The binder in this study covers a patch of a DUF3088 family protein made mostly of loops, with a few strand residues alongside, where aromatic and charged side chains lie among glycines.

The target sequence is: MKDQLFILAAPFPDGGFDWYCNDCATLEGAMLVNPHWVDKIDVRRVAFPRPRQEIVDLVGPDWQGCPMLVMDKDRAPGDAIIVGDYAILQDVRAIGRALTSRHGGAGPHP

The starting binder, a nanobody, is: QVQLVESGGGLVQVGGSLRLSCVVSGSISFFGTIGWYRQAPGKRREMVADIDFFGNTNYAGSVKGRFTISRDNAKKTSYLQMNNVKPEDTGVYYCRLEGFRDYWGQGTQVTVSS

In silico complex, binder last:
């Protein structure tokens, strides 16, 4: 399975205003810097309200936060959370490091 | 870094009461729904109760009328008051904060004995 990157679709309405998720926006920017990732990962933009069914169908209801990187568990970094046959990362910097390590390109500056 | 720390677990007699606390530290944004989940050995983790930022609550049918969830937004804390406990309430109790990402606590053991 290709790496799956879940991102909150923006803008999203909440409390009468339009928003974006800061960490998701960071990864949108990282993809602009690393255009070759488009052929290496599946980017899935999901709606803000829960349940986020595309995520739940893949990794269950316990982890629905965005951004989220989902990988096959046997190829995952050691800091990933294991869920069934998959491994997930939720930390934006960990996701950036994992995408760079797996697919090359520019990573998040320390 | 956001951390959730549960406390108040322990041994309680059937029909007794216990109060659990979940303290959220780190980020000052405490706007998400906070909830309590429990897991008995060999079972899936199940929702017990949750409460949104505005105080709206939901309860699992098995605990409705016996358990009360509350939150103190100033202290970034949720409480679960467990009354009239039953043996089936035994398990590890976790708190969860549904922010942009999910945060889970480490859990606190509750054991109901006769």
């Amino acid at each position: 399975m290709k790496d799956q990157l879940f991102i909150l679709a923006a803008p999203f309405p909440d409390g009468g205003f339009d928003w974006y998720c800061n960490d998701c926006a960071t990864l949108e920017g990282a993809m602009l810097v690393n255009p070759h990732w488009v052929d290496k990962i599946d980017v899935r933009r999901v709606a803000f309200p829960r349940p986020r069914q595309e995520i739940v169908d893949l990794v269950g209801p316990d982890w629905q936060g965005c951004p989220m990187l989902v990988m096959d568990k046997d190829r995952a970094p050691g800091d990933a959370i294991i869920v069934g046959d998959y491994a997930i990362l939720q930390d934006v910097r960990a996701i950036g490091r994992a995408l760079t390590s797996r697919h090359g390109g520019a990573g998040p500056h320390p | 870094q956001v951390q959730l720390v549960e406390s108040g677990g322990g041994l309680v007699q059937v029909g007794g009461s216990l109060r659990l606390s979940c303290v959220v530290s780190g980020s000052i944004s405490f706007f998400g729904t906070i909830g309590w989940y429990r897991q008995a050995p060999g079972k899936r983790r199940e929702m017990v109760a949750d409460i949104d930022f505005f105080g709206n609550t939901n309860y699992a049918g098995s605990v409705k009328g016996r358990f009360t969830i509350s939150r103190d937004n100033a202290k970034k804390t949720s409480y679960l008051q467990m009354n009239n406990v039953k043996p089936e309430d035994t398990g590890v109790y976790y708190c969860r904060l549904e922010g942009f990402r999910d945060y889970w606590g480490q859990g606190t053991q509750v054991t109901v004995s006769s």

Numbering runs sequentially along each chain and follows no antibody scheme. All structures and outcomes here come from computation, and no affinity has been measured.

The starting nanobody engages the target chiefly through CDR3. Its F100 lies against target L8, F12 and C21, while its R101 and D102 form salt bridges with target D91 and R50, respectively. From the framework, R45 and W104 reach target D62. Each trial alters the template, meaning the best design so far, and is compared with it.

Trial 1 changes F to I at position 31, in CDR1, and F to S at position 100, in CDR3. Predicted affinity is greatly improved. Residue 31 has no steady contact before or after. S100 gives up the packing on target L8 and F12, but keeps C21 and the main-chain hydrogen bond with C66, and its backbone gains a bond to target R52. Elsewhere, binder F30 settles onto target D14, G15 and W19, while binder R96 loses target D62 and binder R101 stops packing on target Q90. A smaller side chain may let the loops seat differently, though neither change can be credited alone. Both are carried forward in the new template.

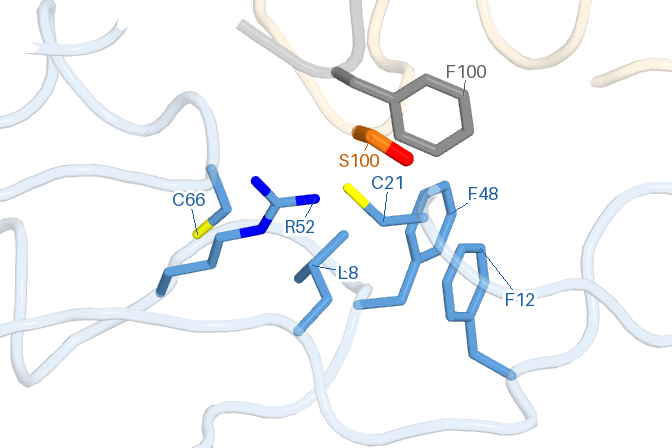
F to S at position 100 near target L8, F12, C21, R52 and C66, with the old side chain gray, the new one orange and target residues blue. The close-ups each come from a single predicted structure, whose polar contacts are dashed; only those that persist from model to model count as bonds in the text.

Trial 2 changes G to P at position 32, in CDR1, and D to V at position 102, in CDR3. The variant is predicted to fall far short of the template. No reliable binding arrangement emerges. G32 only grazes target D14, whereas D102 pairs with target R50 and hydrogen-bonds to the backbone of Q64. Valine can do neither, and proline restricts the backbone, so either change could be responsible.

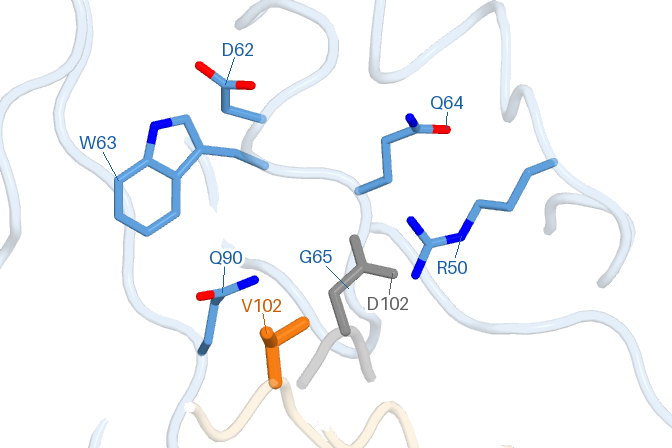
D to V at position 102, near target R50, W63, Q64 and G65.

Trial 3 changes F to W at position 53, in CDR2. The model suggests much poorer binding. Tryptophan rests on target G15 just as phenylalanine does, but binder F30 loses target D14, G15 and W19, and binder I31 takes over D14 and W19. The larger ring appears to disturb CDR1, showing how a change can keep its own contact at a neighbor's expense.

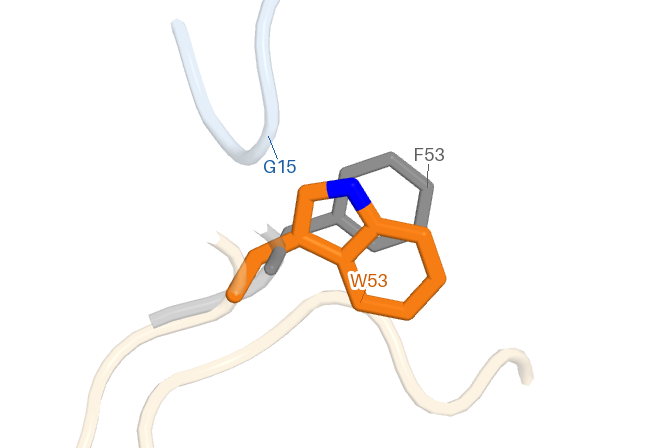
F to W at position 53, beside target G15.

Trial 4 changes F to Y at position 53 and D to Y at position 102. Introducing the pair sharply lowers predicted affinity. The model cannot place the variant with confidence. One tyrosine adds a hydroxyl to the ring that covers target G15, and the other puts a bulky, neutral group where a carboxylate meets target R50. Losing that salt bridge is a plausible cause, but the effects are not separated.

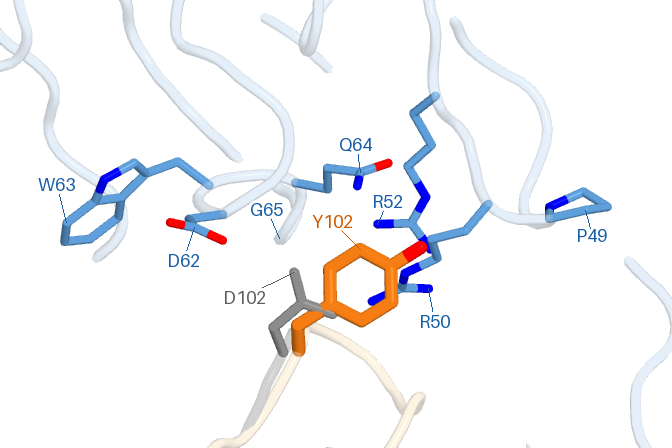
D to Y at position 102, laid onto the template's pose near target R50, W63, Q64 and G65.

Trial 5 changes G to V at position 99 and S to R at position 100, both in CDR3. Computed binding is far lower. There is no dependable model of the complex. In the template, the backbones of these residues hydrogen-bond to target R50, R52 and C66. Such a close approach may leave little room for larger side chains, and the new arginine also brings positive charge toward the target's arginines.

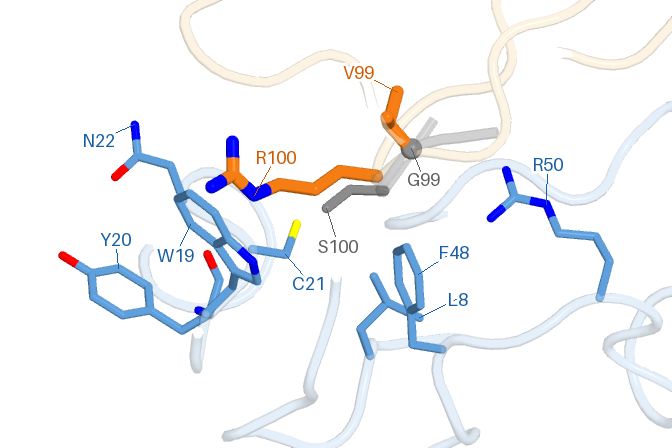
G to V at position 99 and S to R at position 100, laid onto the template's pose near target W19, C21, F48 and R50.

Trial 6 changes F to Y at position 30, in CDR1, and F to M at position 53. Predicted affinity is reduced. Y30 keeps its packing on target D14 and adds a hydrogen bond there, but loses G15 and W19, while M53 scarcely reaches G15. Binder R96 and R101 also lose hydrogen bonds to target P61 and R50, respectively. The new polar contact apparently does not repay these losses.

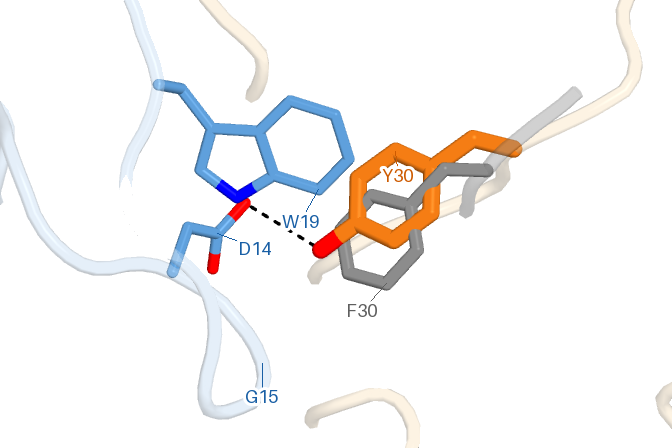
F to Y at position 30, near target D14, G15 and W19.

Trial 7 changes F to L at position 30 and G to W at position 99. In the prediction, the variant badly underperforms the template. Its position on the target is unresolved. Leucine remains hydrophobic but lacks the flat face that F30 offers target D14, G15 and W19. Tryptophan adds great bulk where the binder's backbone meets target R50 and R52. Either could undermine the fit.

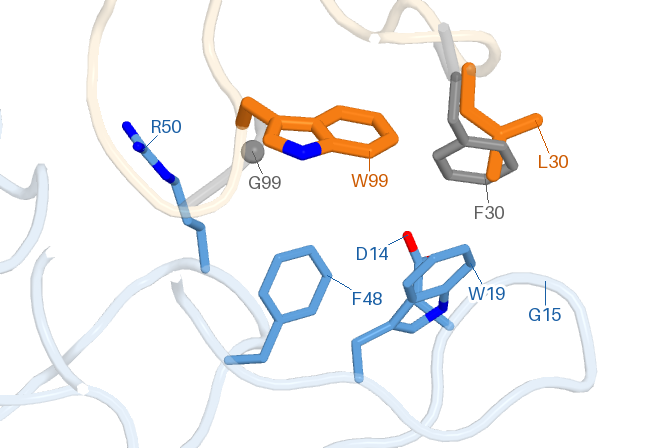
F to L at position 30 and G to W at position 99, near target D14, G15, W19, F48 and R50.

Trial 8 changes F to I at position 53. The variant is expected to bind less well. Isoleucine only brushes target G15, and binder R96 loses its hydrogen bond to the backbone of target P61. Glycine leaves its main chain exposed, and a flat ring probably covers that surface better than a branched side chain does. With the tryptophan result, this suggests that both shape and size matter.

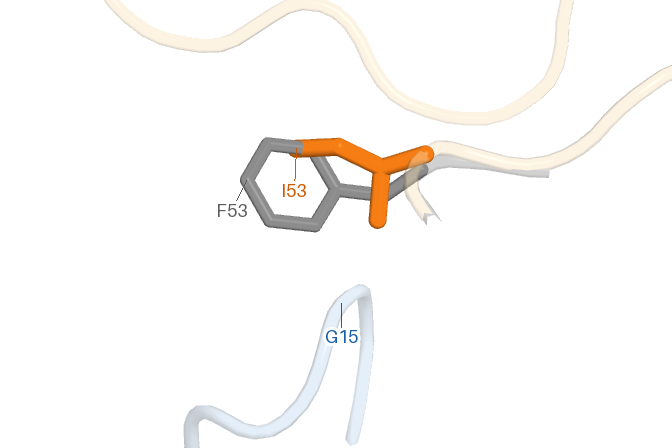
F to I at position 53, beside target G15.

Trial 9 changes F to E at position 30 and S to A at position 100. Together they cause a steep fall in predicted affinity. No convincing complex is obtained. Glutamate puts a negative charge in place of a ring that lies on target D14, G15 and W19. Alanine removes only a hydroxyl beside target C21, and the template's hydrogen bonds at that position use the backbone. The first change looks more disruptive, but this trial cannot apportion the loss.

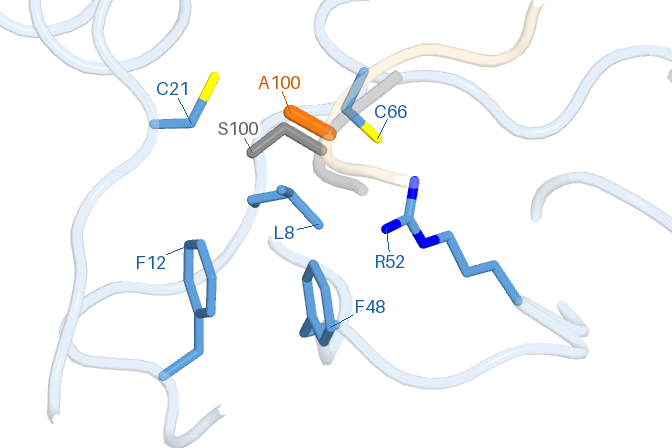
S to A at position 100, near target C21, R52 and C66.

Trial 10 changes F to R at position 54, in CDR2, and G to A at position 99. Modelled binding is much lower. F54 lies against target G15, whereas R54 finds no lasting partner. A99 retains the backbone bonds to target R50 and R52, yet binder F30 loses target G15 and binder R96 loses target P61. Reduced cover of G15 may contribute, as may a small shift caused by the added methyl group.

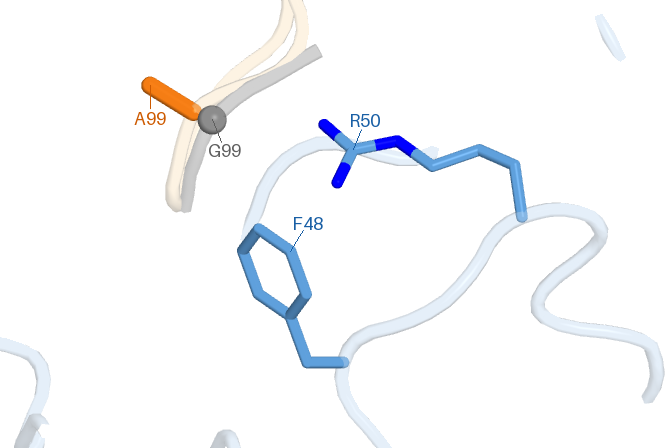
G to A at position 99, near target F48 and R50.

Trial 11 changes F to E at position 30 alone. Predicted affinity is severely compromised. Again the binder cannot be placed reliably, so this change suffices for a loss like that in trial 9, and the effect of alanine at position 100 remains unknown. Glutamate probably both forfeits the ring's packing on target G15 and W19 and is repelled by target D14.

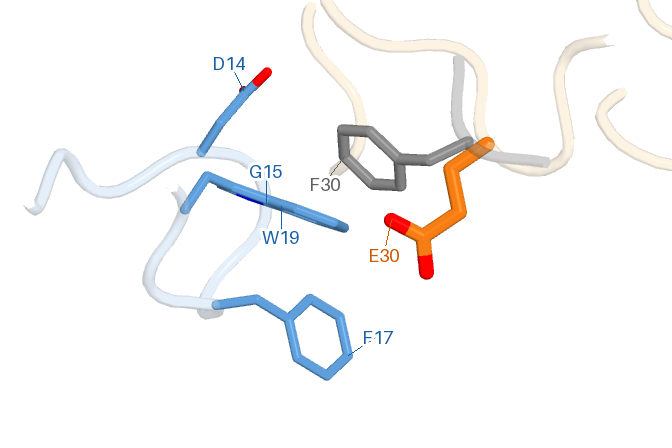
F to E at position 30, laid onto the template's pose near target D14, G15, F17 and W19.

Trial 12 changes F to T at position 54 and R to W at position 101, in CDR3. The variant is predicted to trail the template. The short threonine makes no consistent contact where F54 meets target G15. W101 packs against target Q90 but gives up the arginine's salt bridge with target D23 and its backbone bond to R50. The added packing seems too little to offset the losses at the two positions.

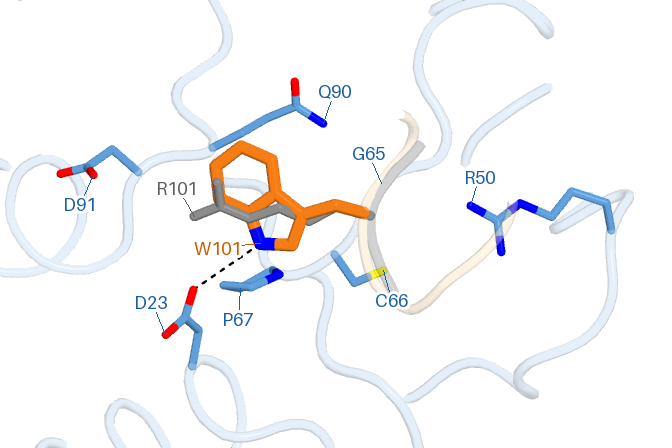
R to W at position 101, near target D23, R50, Q90 and D91.

Trial 13 changes D to A at position 52, in CDR2. The calculation points to much weaker binding. Neither side chain has a steady contact with the target, so direct contacts do not explain the result. Binder F30 does lose target G15, and binder R96 loses target P61. The aspartate may help shape the loop that presents binder F53 and F54.

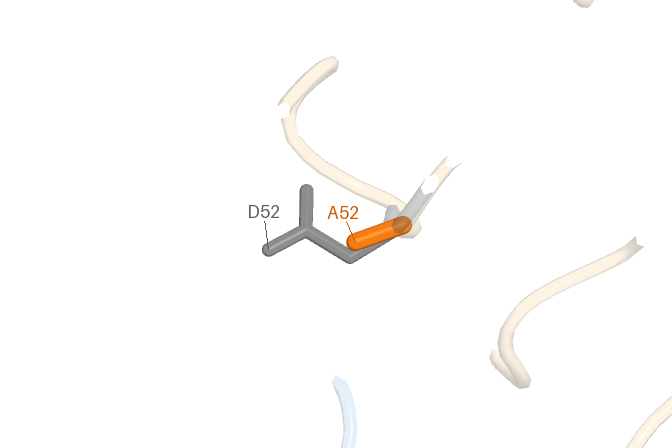
D to A at position 52, with no target residue close enough to be drawn.

Trial 14 changes F to M at position 30 and F to L at position 53. The substitutions lower predicted affinity substantially. M30 keeps target W19 but loses D14 and G15, and L53 makes only glancing contact with G15. The salt bridge between binder R45 and target D62 also disappears. Both replacements are hydrophobic, which suggests that this property alone is not enough for this part of the target.

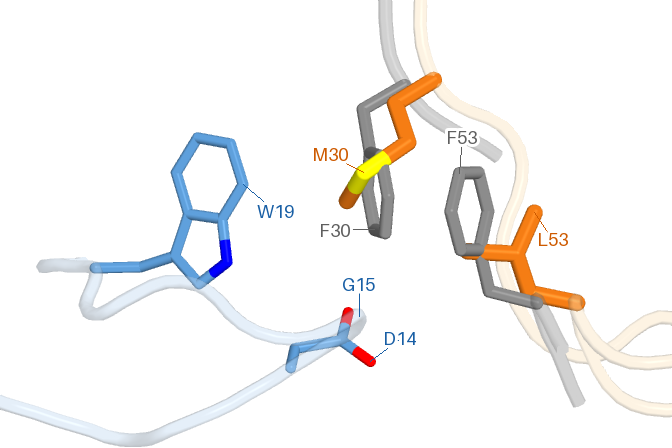
F to M at position 30 and F to L at position 53, near target D14, G15 and W19.

Trial 15 changes G to P at position 99. Expected binding is far lower. The model settles on no trustworthy arrangement. Proline has no amide hydrogen and cannot adopt many conformations open to glycine, so it probably distorts the backbone that bonds to target R50 and R52. A need for a small, flexible residue would also fit the trials containing valine, tryptophan and alanine here, although each includes a second change.

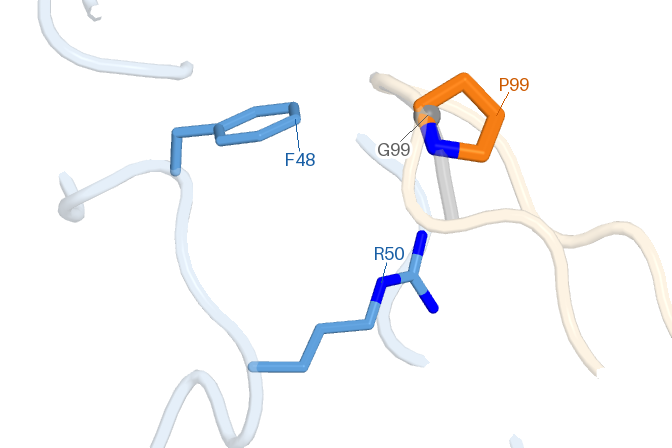
G to P at position 99, near target F48 and R50.

Trial 16 changes D to N at position 102. Predicted affinity is heavily impaired. The complex cannot be modelled with confidence. Asparagine is about the size of aspartate and can still form hydrogen bonds, but it cannot make the salt bridge with target R50. The negative charge therefore appears important, in keeping with the trials containing valine and tyrosine here.

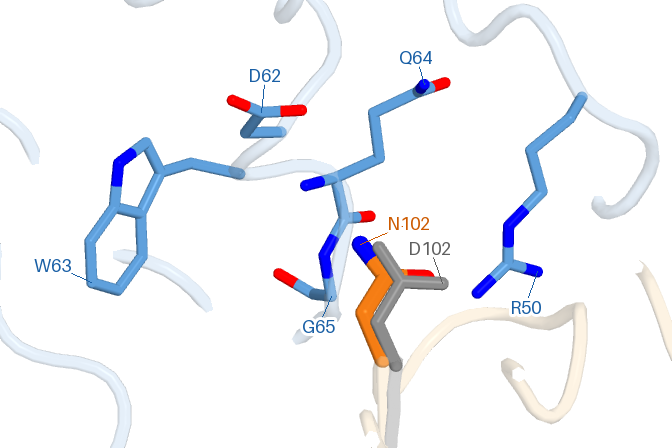
D to N at position 102, laid onto the template's pose near target R50, Q64 and G65.

Trial 17 changes E to V at position 98, in CDR3, and S to H at position 100. The variant is computed to perform far below the template. H100 preserves the serine's contacts with target C21, R52 and C66, but V98 only skims target D14, F48 and R50, where glutamate packs against R50. Binder R96 and R101 lose their hydrogen bonds to target P61 and R50, binder R44 replaces R45 opposite target D62, and binder F30 gains target F17. The interface seems to shift, and either change could drive that.

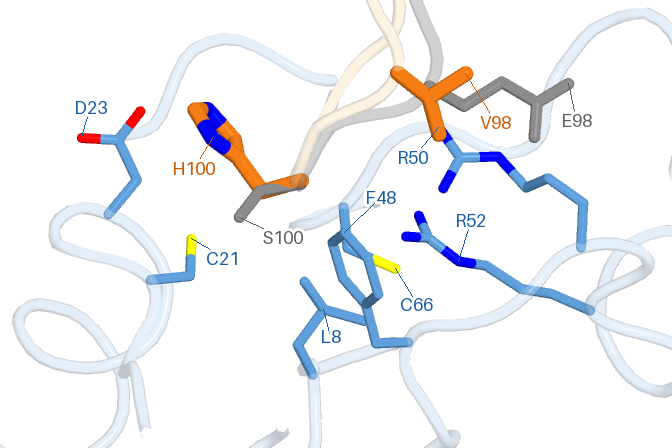
E to V at position 98 and S to H at position 100, near target C21, F48, R50, R52 and C66.

Trial 18 changes E to Y at position 98. The variant is predicted to bind better than the template. Both residues pack against target R50, so the contacts alone do not explain the gain. Glutamate forms no salt bridge there despite its charge, and an aromatic ring may offer the arginine a broader surface, possibly with a cation–π interaction. The change is kept.

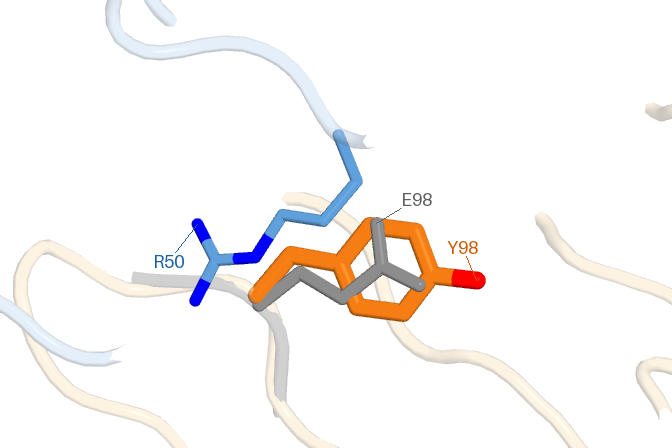
E to Y at position 98, beside target R50.

The best design overall carries F to I at position 31, E to Y at position 98 and F to S at position 100. It has a confidently modelled interface and is predicted to bind far better than the starting nanobody.

Its sequence is: QVQLVESGGGLVQVGGSLRLSCVVSGSISFIGTIGWYRQAPGKRREMVADIDFFGNTNYAGSVKGRFTISRDNAKKTSYLQMNNVKPEDTGVYYCRLYGSRDYWGQGTQVTVSS

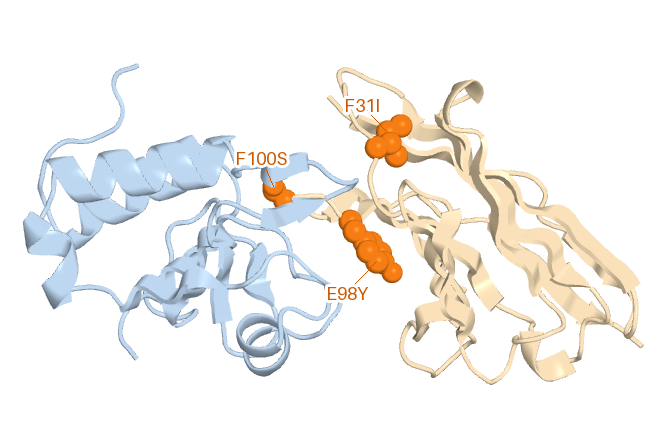
The whole final complex, with the target pale blue, the binder pale orange and side chains that differ from the start shown as orange spheres.

Against this target, the predictions favor a binder that engages two regions. Around target R50, R52 and C66, they favor a CDR3 with tyrosine at position 98, glycine at 99 and a negatively charged aspartate at 102. Serine at 100 and arginine at 101 accompany these in the best design, although neither is tested alone. Binder R45, R96 and W104 add polar contacts with target P61 and D62. Around target D14, G15 and W19, the predictions favor phenylalanine at binder positions 30, 53 and 54, with the clearest evidence at 30 and 53, and they favor keeping binder D52 despite its lack of steady contact.

The changes to avoid, on these predictions, are a negative charge at position 30, a larger ring or an aliphatic side chain at 53, alanine at 52, proline and probably any added bulk at 99, and loss of the charge at 102.